The surface covered by the binder lay on an archaeal reactive intermediate/imine deaminase. It comprised a loop of glycines and leucines near the N-terminus, a stretch rich in aspartate and glycine, one face of a helix and a short loop near the C-terminus. All structures and changes in binding described here were computed, not measured.

Target sequence: MFEKRAVDLGGLRLAPYSPCITVGNHIWVAGQIGTDGGDSLKEQTSTALQKIDDLLSEAGSSKSDLVKVTVLLVDMSDFSEFNSIYGSWLEGTVLPARAAYAVKELPGGAKVEIVAEAFLGSGKR

Starting binder, 71 residues: GRVVVTPKVKNPKWVILALIDAYLNLYLLRRLEAAQRAAGEEEEAARTRRKIGYTEARIARSLSQFDIRVE

The predicted pose of the binder on its target:
């Protein structure tokens, strides 16, 4: 029996979702935005990725366990800069599957939102 | 002199709301940790301590979006 468990970093539940869900070894990370890190794509991407790091760590996992990432951008002209930051962040890992596409807008006026899935222990050699 | 606060971002209201949320959560988490330790719930208290750390990091990032000077 695999119990569904919620994982979070602390915070008031002002919207109806969990930041992270685990069922057995499967981990789903809700979309993360980084507007609290600044206005630039770089600041927002770095902050969103740090939140994913923290949620995975709270779930007993790490970015090396990522199996799928979905990237939502308001402006596809930001994709090259996103890829640079993202690629450096995942350096040395087996890269997860990925989708990236444009959306009309994101919560809080964010430039980027990153959704992730991991499988616990899958990044070990 | 007086304190002048200048936002570094275009939409500071979201940062201000995030700060209010974070400070309220920090207060509640600290009270929760104290209660958990008093009840001998050490594993739960350790988890709460980690949430305090994440909340403090969120506050620091949010505060860095404002330039604070004394004039």
């Amino acid at each position: 029996m695999f119990e569904k468990r919620a994982v979070d970093l602390g915070g008031l539940r002002l919207a109806p979702y969990s930041p992270c869900i685990t069922v057995g070894n499967h981990i789903w990370v809700a979309g993360q935005i980084g507007t609290d890190g600044g206005d630039s794509l770089k600041e927002q991407t770095s902050t969103a990725l740090q939140k994913i790091d923290d949620l995975l760590s709270e779930a007993g996992s790490s970015k090396s366990d990522l199996v799928k990432v979905t990237v939502l951008l308001v402006d596809m002209s930001d994709f090259s800069e996103f890829n640079s930051i993202y690629g450096s962040w995942l350096e040395g890992t087996v890269l997860p599957a990925r989708a990236a596409y444009a959306v009309k807008e994101l919560p809080g006026g964010a430039k980027v939102e990153i959704v992730a899935e991991a499988f616990l222990g899958s990044g070990k050699r | 002199g007086r304190v002048v606060v200048t936002p570094k971002v275009k939409n500071p209201k979201w940062v201000i709301l995030a700060l209010i949320d974070a400070y309220l959560n920090l207060y509640l988490l600290r009270r929760l940790e104290a209660a958990q330790r008093a009840a001998g719930e050490e594993e739960e208290a350790a988890r709460t301590r980690r949430k305090i750390g994440y909340t403090e990091a969120r506050i620091a990032r949010s505060l860095s979006q404002f330039d604070i000077r004394v004039e």

Each variant was built on the baseline, the best design up to that point, and compared with it. Residues belong to the binder unless labelled as the target's.

## Variant 1: positions 9 and 25

The predicted effect on affinity of Val9→Thr with Asn25→Glu was strongly detrimental. Loop residue Val9 had rested against target Gly38 and Asp39, and Asn25, in the first helix, against target Gly11. The variant could not be placed reliably, so its contacts were unknown. A new charge beside the target's glycine loop may have been costly.

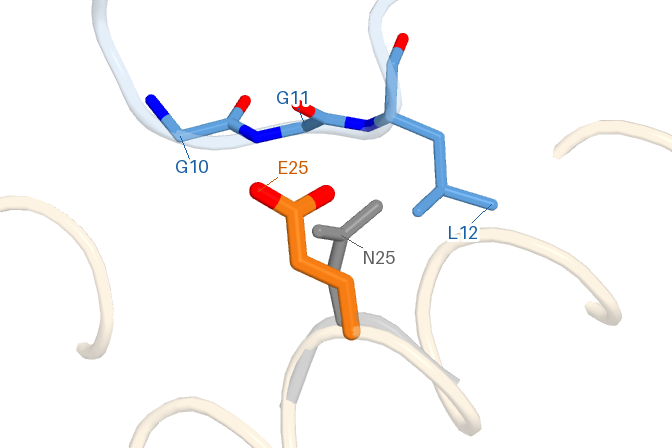
Asn25→Glu, overlaid on the baseline pose near target Gly10, Gly11 and Leu12, with the old side chain gray, the new one orange and the target's residues blue. Only one of the repeated predictions is pictured each time, with dashes for its possible hydrogen bonds; the description keeps to bonds found in a majority of the models.

## Variant 2: positions 14, 51, 58 and 65

With Trp14→Tyr, Lys51→Asn, Arg58→Tyr and Gln65→Glu, predicted affinity fell sharply, and no dependable pose emerged. Asparagine could not reproduce Lys51's salt bridge to target Asp8, while glutamate brought a negative charge to a position touching target Asp36. Either might have contributed, as might disturbing Trp14's contact with target Gly108 or Arg58's hydrogen bond to the backbone of target Gly10.

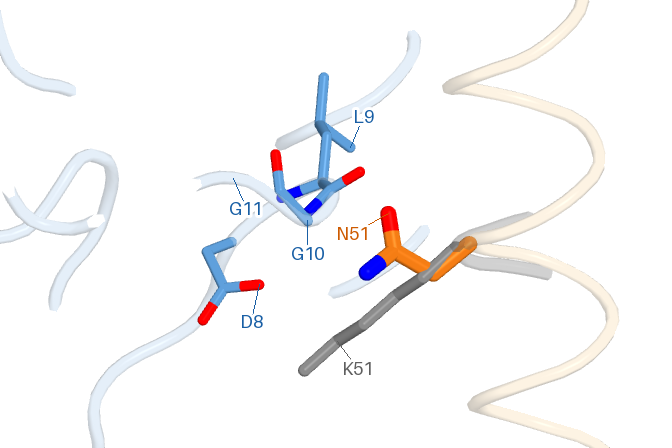
Lys51→Asn, overlaid on the baseline pose beside target Asp8, Leu9, Gly10 and Gly11.

## Variant 3: positions 25 and 55

With Asn25→Ser and Thr55→Val in place, the binder was predicted to outperform the baseline. Ser25 kept the contact with target Gly11 and added a hydrogen bond to the backbone of target Leu12. In the second helix, Thr55 had only grazed target Leu9, whereas Val55 packed against target Gly10. Glycine leaves backbone exposed, which probably suited these compact side chains. Both substitutions were carried forward.

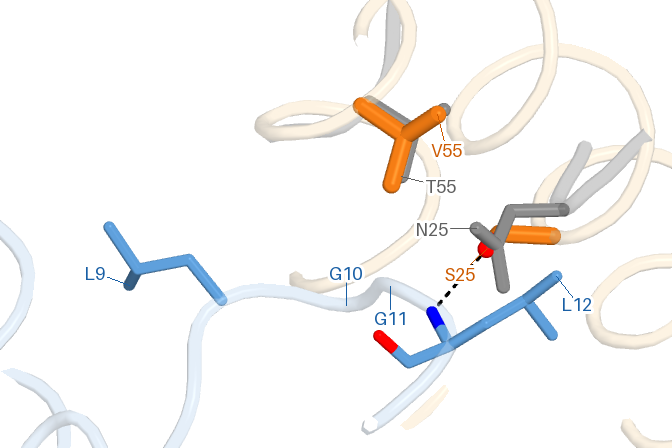
Asn25→Ser and Thr55→Val beside target Leu9, Gly10, Gly11 and Leu12.

## Variant 4: positions 9 and 61

According to the prediction, Val9→Ile and Arg61→Gln made the binder much worse at holding the target. Its placement became uncertain. Arg61 had formed a salt bridge with target Asp36 and touched target Thr47. Glutamine removed a like charge near target Lys51, but losing the salt bridge may have mattered more. The bulkier Ile9 could also have been responsible.

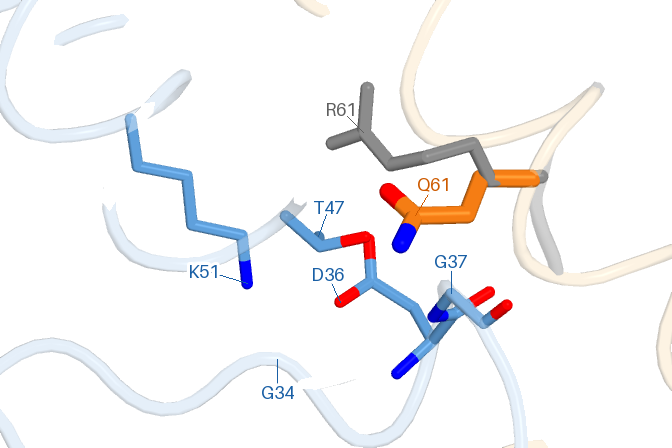
Arg61→Gln, overlaid on the baseline pose near target Asp36, Thr47 and Lys51.

## Variant 5: positions 15 and 65

What Val15→Ile and Gln65→Asn did to predicted binding was strengthen it. Ile15 only brushed target Thr35 and Asp36, and the shorter Asn65 preserved a hydrogen bond to the backbone of target Asp36. The gains appeared elsewhere, possibly through better seating: Lys10 and Ser25 bonded to target Asp39 and Gly11, respectively, and Arg61 reached target Gly37. This became the baseline.

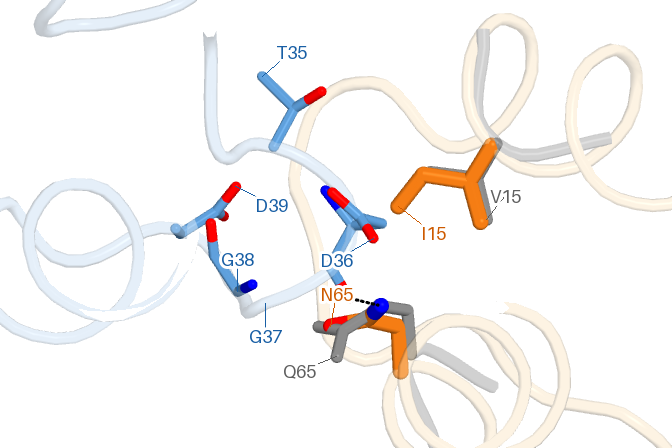
Gln65→Asn and Val15→Ile along the target stretch from Thr35 to Asp39.

## Variant 6: positions 10, 54, 55 and 58

The expected effect of Lys10→Tyr, Tyr54→Phe, Val55→Ala and Arg58→Tyr was severely detrimental, with no trustworthy model of the complex. Phenylalanine lacks the hydroxyl that let Tyr54 bond to target Glu58, and alanine offered less surface to target Gly10. Arg58's hydrogen bonds to the backbone of target Leu9 and Gly10 were also at stake. These effects could not be separated.

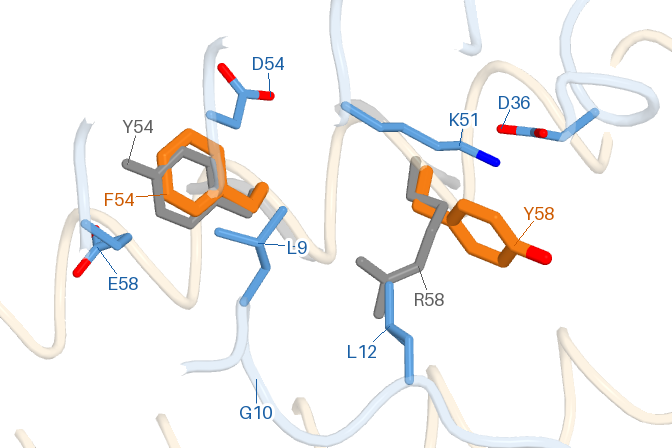
Tyr54→Phe and Arg58→Tyr among target Leu9, Gly10, Asp54 and Glu58.

## Variant 7: positions 10, 25, 51 and 55

The computed affinity of the variant with Lys10→Asn, Ser25→Leu, Lys51→His and Val55→Trp decreased. Asn10 added a hydrogen bond to target Asp39, and Trp55 made one to the backbone of target Leu9. However, Leu25 lost serine's bond to target Gly11, and His51 traded the salt bridge with target Asp8 for a hydrogen bond to target Glu58. Asp21 also left target Leu12, suggesting that the larger side chains had shifted the fit.

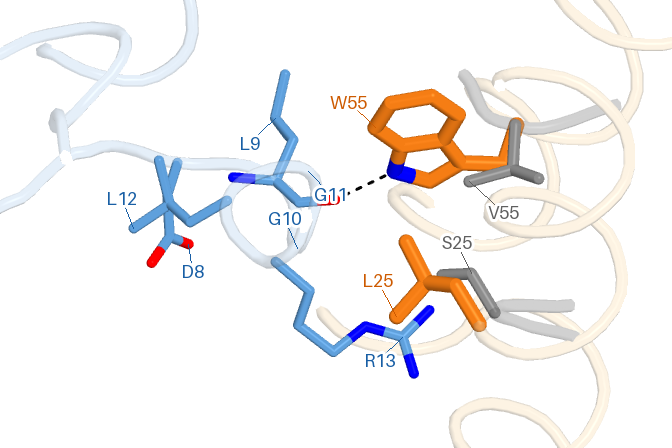
Ser25→Leu and Val55→Trp along the target loop from Asp8 to Arg13.

## Variant 8: positions 14, 24, 62 and 65

Carrying Trp14→Arg, Leu24→Lys, Ser62→Met and Asn65→Lys, the binder was expected to underperform the baseline. Lys65 gained a salt bridge with target Glu43, Met62 packed against target Asp36, and Lys24 still touched target Leu12. But Trp14 had covered target Ile33, Pro107 and Gly108, and arginine scarcely reached that patch. The new contacts apparently could not offset losses such as this broad nonpolar packing.

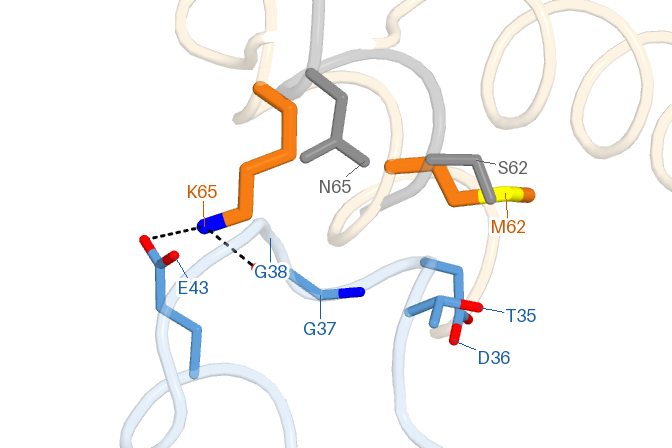
Asn65→Lys and Ser62→Met near target Asp36, Gly37 and Glu43.

## Variant 9: positions 24, 28, 50 and 65

In the model, Leu24→Ala, Leu28→Met, Arg50→Gln and Asn65→Arg left the binder far worse at holding the target. Ala24 and Met28 hardly reached target Leu12, and Gln50 lost the salt bridge to target Glu58. Arg65 lay against target Asp36 and Gly38 without asparagine's hydrogen bond, while Val9 and Lys10 let go of the target. The damage was probably spread over several sites.

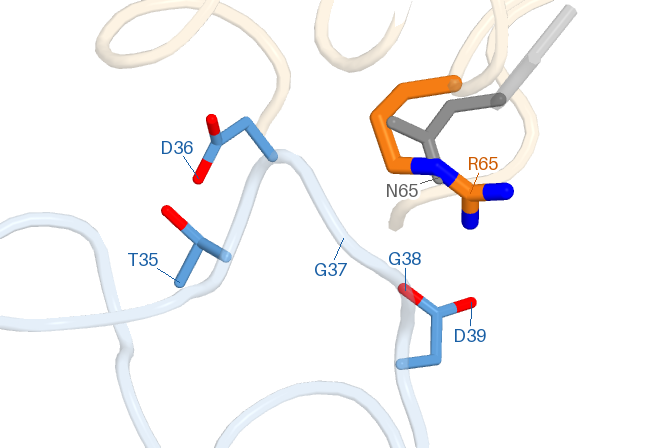
Asn65→Arg beside target Asp36, Gly37 and Gly38.

## Variant 10: positions 14 and 54

Trp14→Arg with Tyr54→Lys greatly weakened predicted binding, leaving no credible pose. Tyr54 had packed against target Leu9 and Asp54 and bonded to target Glu58. Lysine might seem suited to those acids, but it lacks a flat packing face. Since Arg14 had been compatible with a pose in variant 8, losing the second ring plausibly deepened the harm.

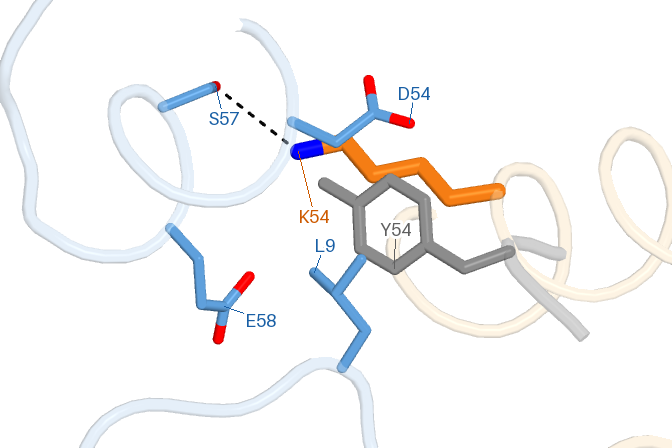
Tyr54→Lys near target Leu9, Asp54, Ser57 and Glu58.

## Variant 11: positions 5, 18, 21 and 24

The predicted effect of Val5→Ile, Ala18→Gly, Asp21→Asn and Leu24→Ile was beneficial. Positions 5 and 18 made no consistent target contact before or after. Asn21 kept aspartate's hydrogen bond to the backbone of target Leu12 and added packing against target Leu14, and Ile24 stayed on target Leu12. A neutral amide may have suited these leucines better than a charge. Ile15 settled against target Thr35, although Arg58 lost its backbone bonds. All four substitutions entered the baseline.

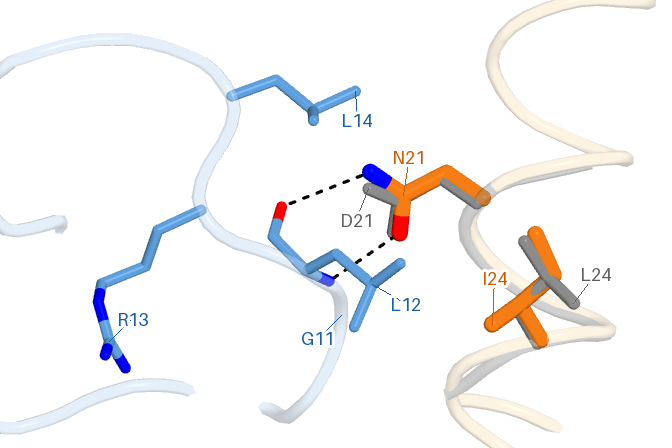
Asp21→Asn and Leu24→Ile beside target Gly11, Leu12, Arg13 and Leu14.

## Variant 12: positions 9 and 24

The modelled affinity of the Val9→His, Ile24→Thr variant decreased. His9 retained valine's packing and added hydrogen bonds to the backbone of target Thr35 and Gly38, while Thr24 still touched target Leu12. The contacts did not explain the decline, though threonine offers a leucine less nonpolar surface.

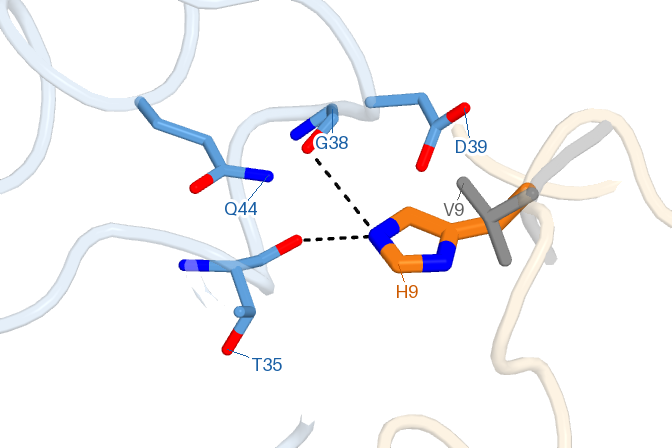
Val9→His near target Thr35, Gly38, Asp39 and Gln44.

## Variant 13: positions 14, 15, 50 and 58

With Trp14→Tyr, Ile15→Ala, Arg50→His and Arg58→Gln, the binder was predicted to fall far behind the baseline. Tyr14 lost tryptophan's packing on target Pro107 and its hydrogen bond to target Thr35, and Ala15 no longer reached that threonine. His50 replaced the salt bridge to target Glu58 with a hydrogen bond, while position 58 stayed peripheral. Val9 and Lys10 detached, perhaps because the smaller residues nearby gave less support.

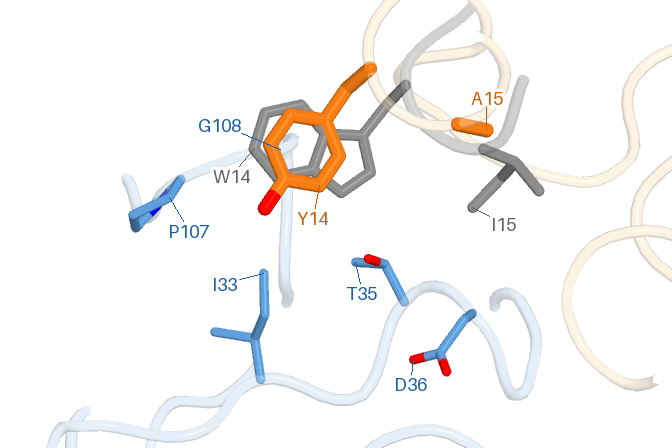
Trp14→Tyr and Ile15→Ala near target Ile33, Thr35, Pro107 and Gly108.

## Variant 14: positions 24, 50, 51 and 62

According to the calculation, Ile24→Met, Arg50→Ser, Lys51→Trp and Ser62→Thr made the binder much poorer at holding the target. No convincing arrangement was found. Arg50 and Lys51 had paired with target Glu58 and Asp8, respectively, and removing both charges seemed a likelier cause than the milder changes at 24 and 62.

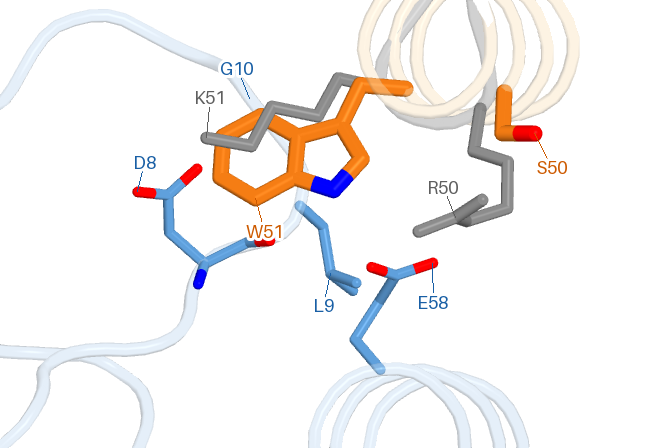
Lys51→Trp and Arg50→Ser, overlaid on the baseline pose near target Asp8, Leu9, Gly10 and Glu58.

## Variant 15: positions 9 and 21

What Val9→Ser and Asn21→Leu did to computed binding was weaken it. Leu21 still packed against target Leu12 and Leu14, but its side chain could not supply asparagine's hydrogen bond. Ser9 only skimmed target Asp39, and Lys10's backbone bond to that residue disappeared. Either site could have accounted for the loss.

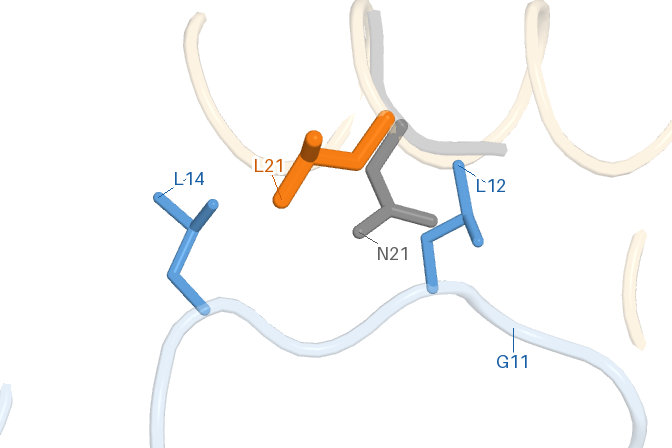
Asn21→Leu beside target Gly11, Leu12 and Leu14.

## Variant 16: positions 61 and 62

The modelled effect of Arg61→Tyr with Ser62→Thr was highly detrimental, and the pose was unresolved. Ser62 had been marginal, whereas Arg61 lay across target Asp36, Gly37 and Thr47. As in variant 4, losing the salt bridge to target Asp36 was a plausible cause, although Thr62 could not be excluded.

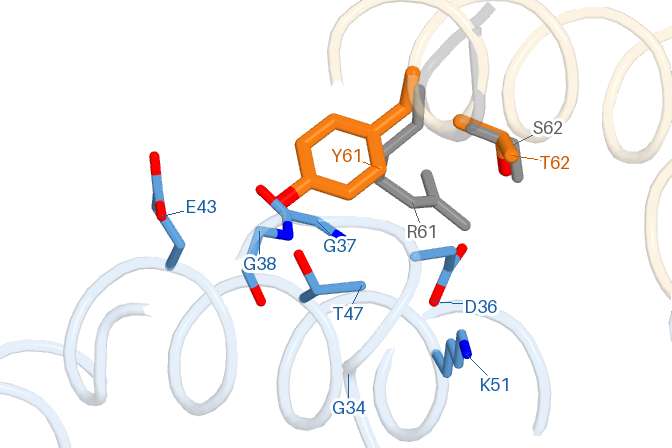
Arg61→Tyr and Ser62→Thr, overlaid on the baseline pose near target Asp36, Gly37 and Thr47.

## Variant 17: positions 11 and 14

The expected affinity of the Asn11→Val, Trp14→Tyr variant dropped steeply. Val11 lost asparagine's hydrogen bond to the backbone of target Gly108. Tyr14 made its own bond there, but gave up packing on target Ile33 and Pro107. Val9 and Lys10 again came away, suggesting that this loop depended on its neighbors for positioning.

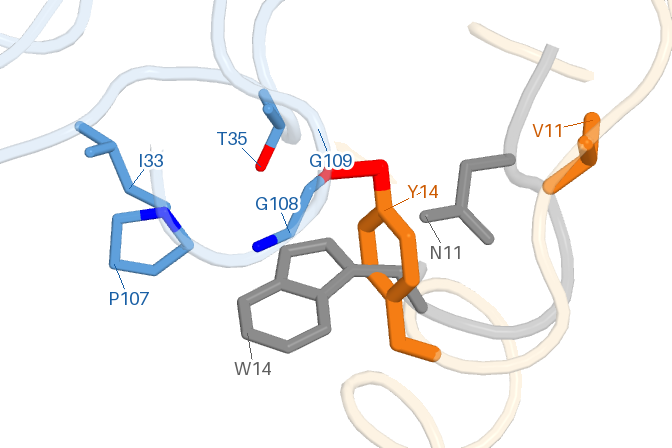
Trp14→Tyr and Asn11→Val near target Ile33, Thr35, Pro107 and Gly108.

## Variant 18: positions 58 and 65

With Arg58→Glu and Asn65→Gln in place, the binder was predicted to underperform the baseline badly and could not be positioned with confidence. Arg58 had made only glancing contact with target Asp36, but reversing its charge may have introduced repulsion. Gln65 had supported a pose in earlier baselines, making Glu58 the likelier cause.

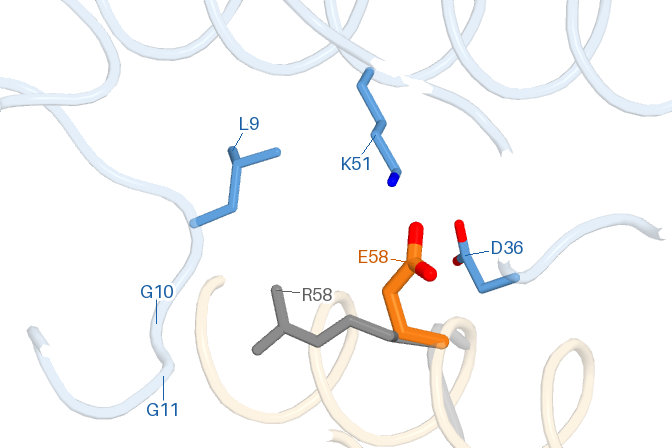
Arg58→Glu, overlaid on the baseline pose near target Leu9, Gly10, Asp36 and Lys51.

## What the predictions favored

The best design was variant 11, which had a confidently modelled interface and far better predicted binding than the start. It carried Val5→Ile, Val15→Ile, Ala18→Gly, Asp21→Asn, Leu24→Ile, Asn25→Ser, Thr55→Val and Gln65→Asn.

Final binder: GRVVITPKVKNPKWIILGLINAYISLYLLRRLEAAQRAAGEEEEAARTRRKIGYVEARIARSLSNFDIRVE

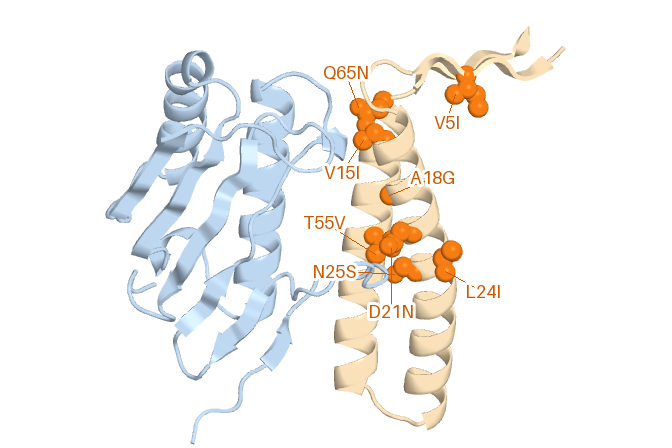
The whole final complex, with the target pale blue, the binder pale orange and side chains that differ from the start as orange spheres.

Because no substitution was tested alone, the preferences at individual positions remained inferences. Along the target loop from Gly10 to Leu14, the predictions favored compact residues: Asn21 and Ser25 for backbone hydrogen bonds, and Ile24 and Val55 for packing. They favored aromatic rings at two sites, Trp14 over target Ile33 and Pro107, and Tyr54 between target Leu9 and Glu58.

The target's acids were best met by positive side chains, with Lys51 at target Asp8, Arg50 at target Glu58 and Arg61 at target Asp36. Val9, the Lys10 backbone, Ile15 and Asn65 held the target stretch from Thr35 to Asp39, and Asn11 bonded to target Gly108.

The predictions argued against replacing either ring or those salt-bridging residues, adding acids at 25, 58 or 65, and loosening the loop at 9 to 11. Variants that gained new bonds while giving up these anchors were still predicted to bind less well.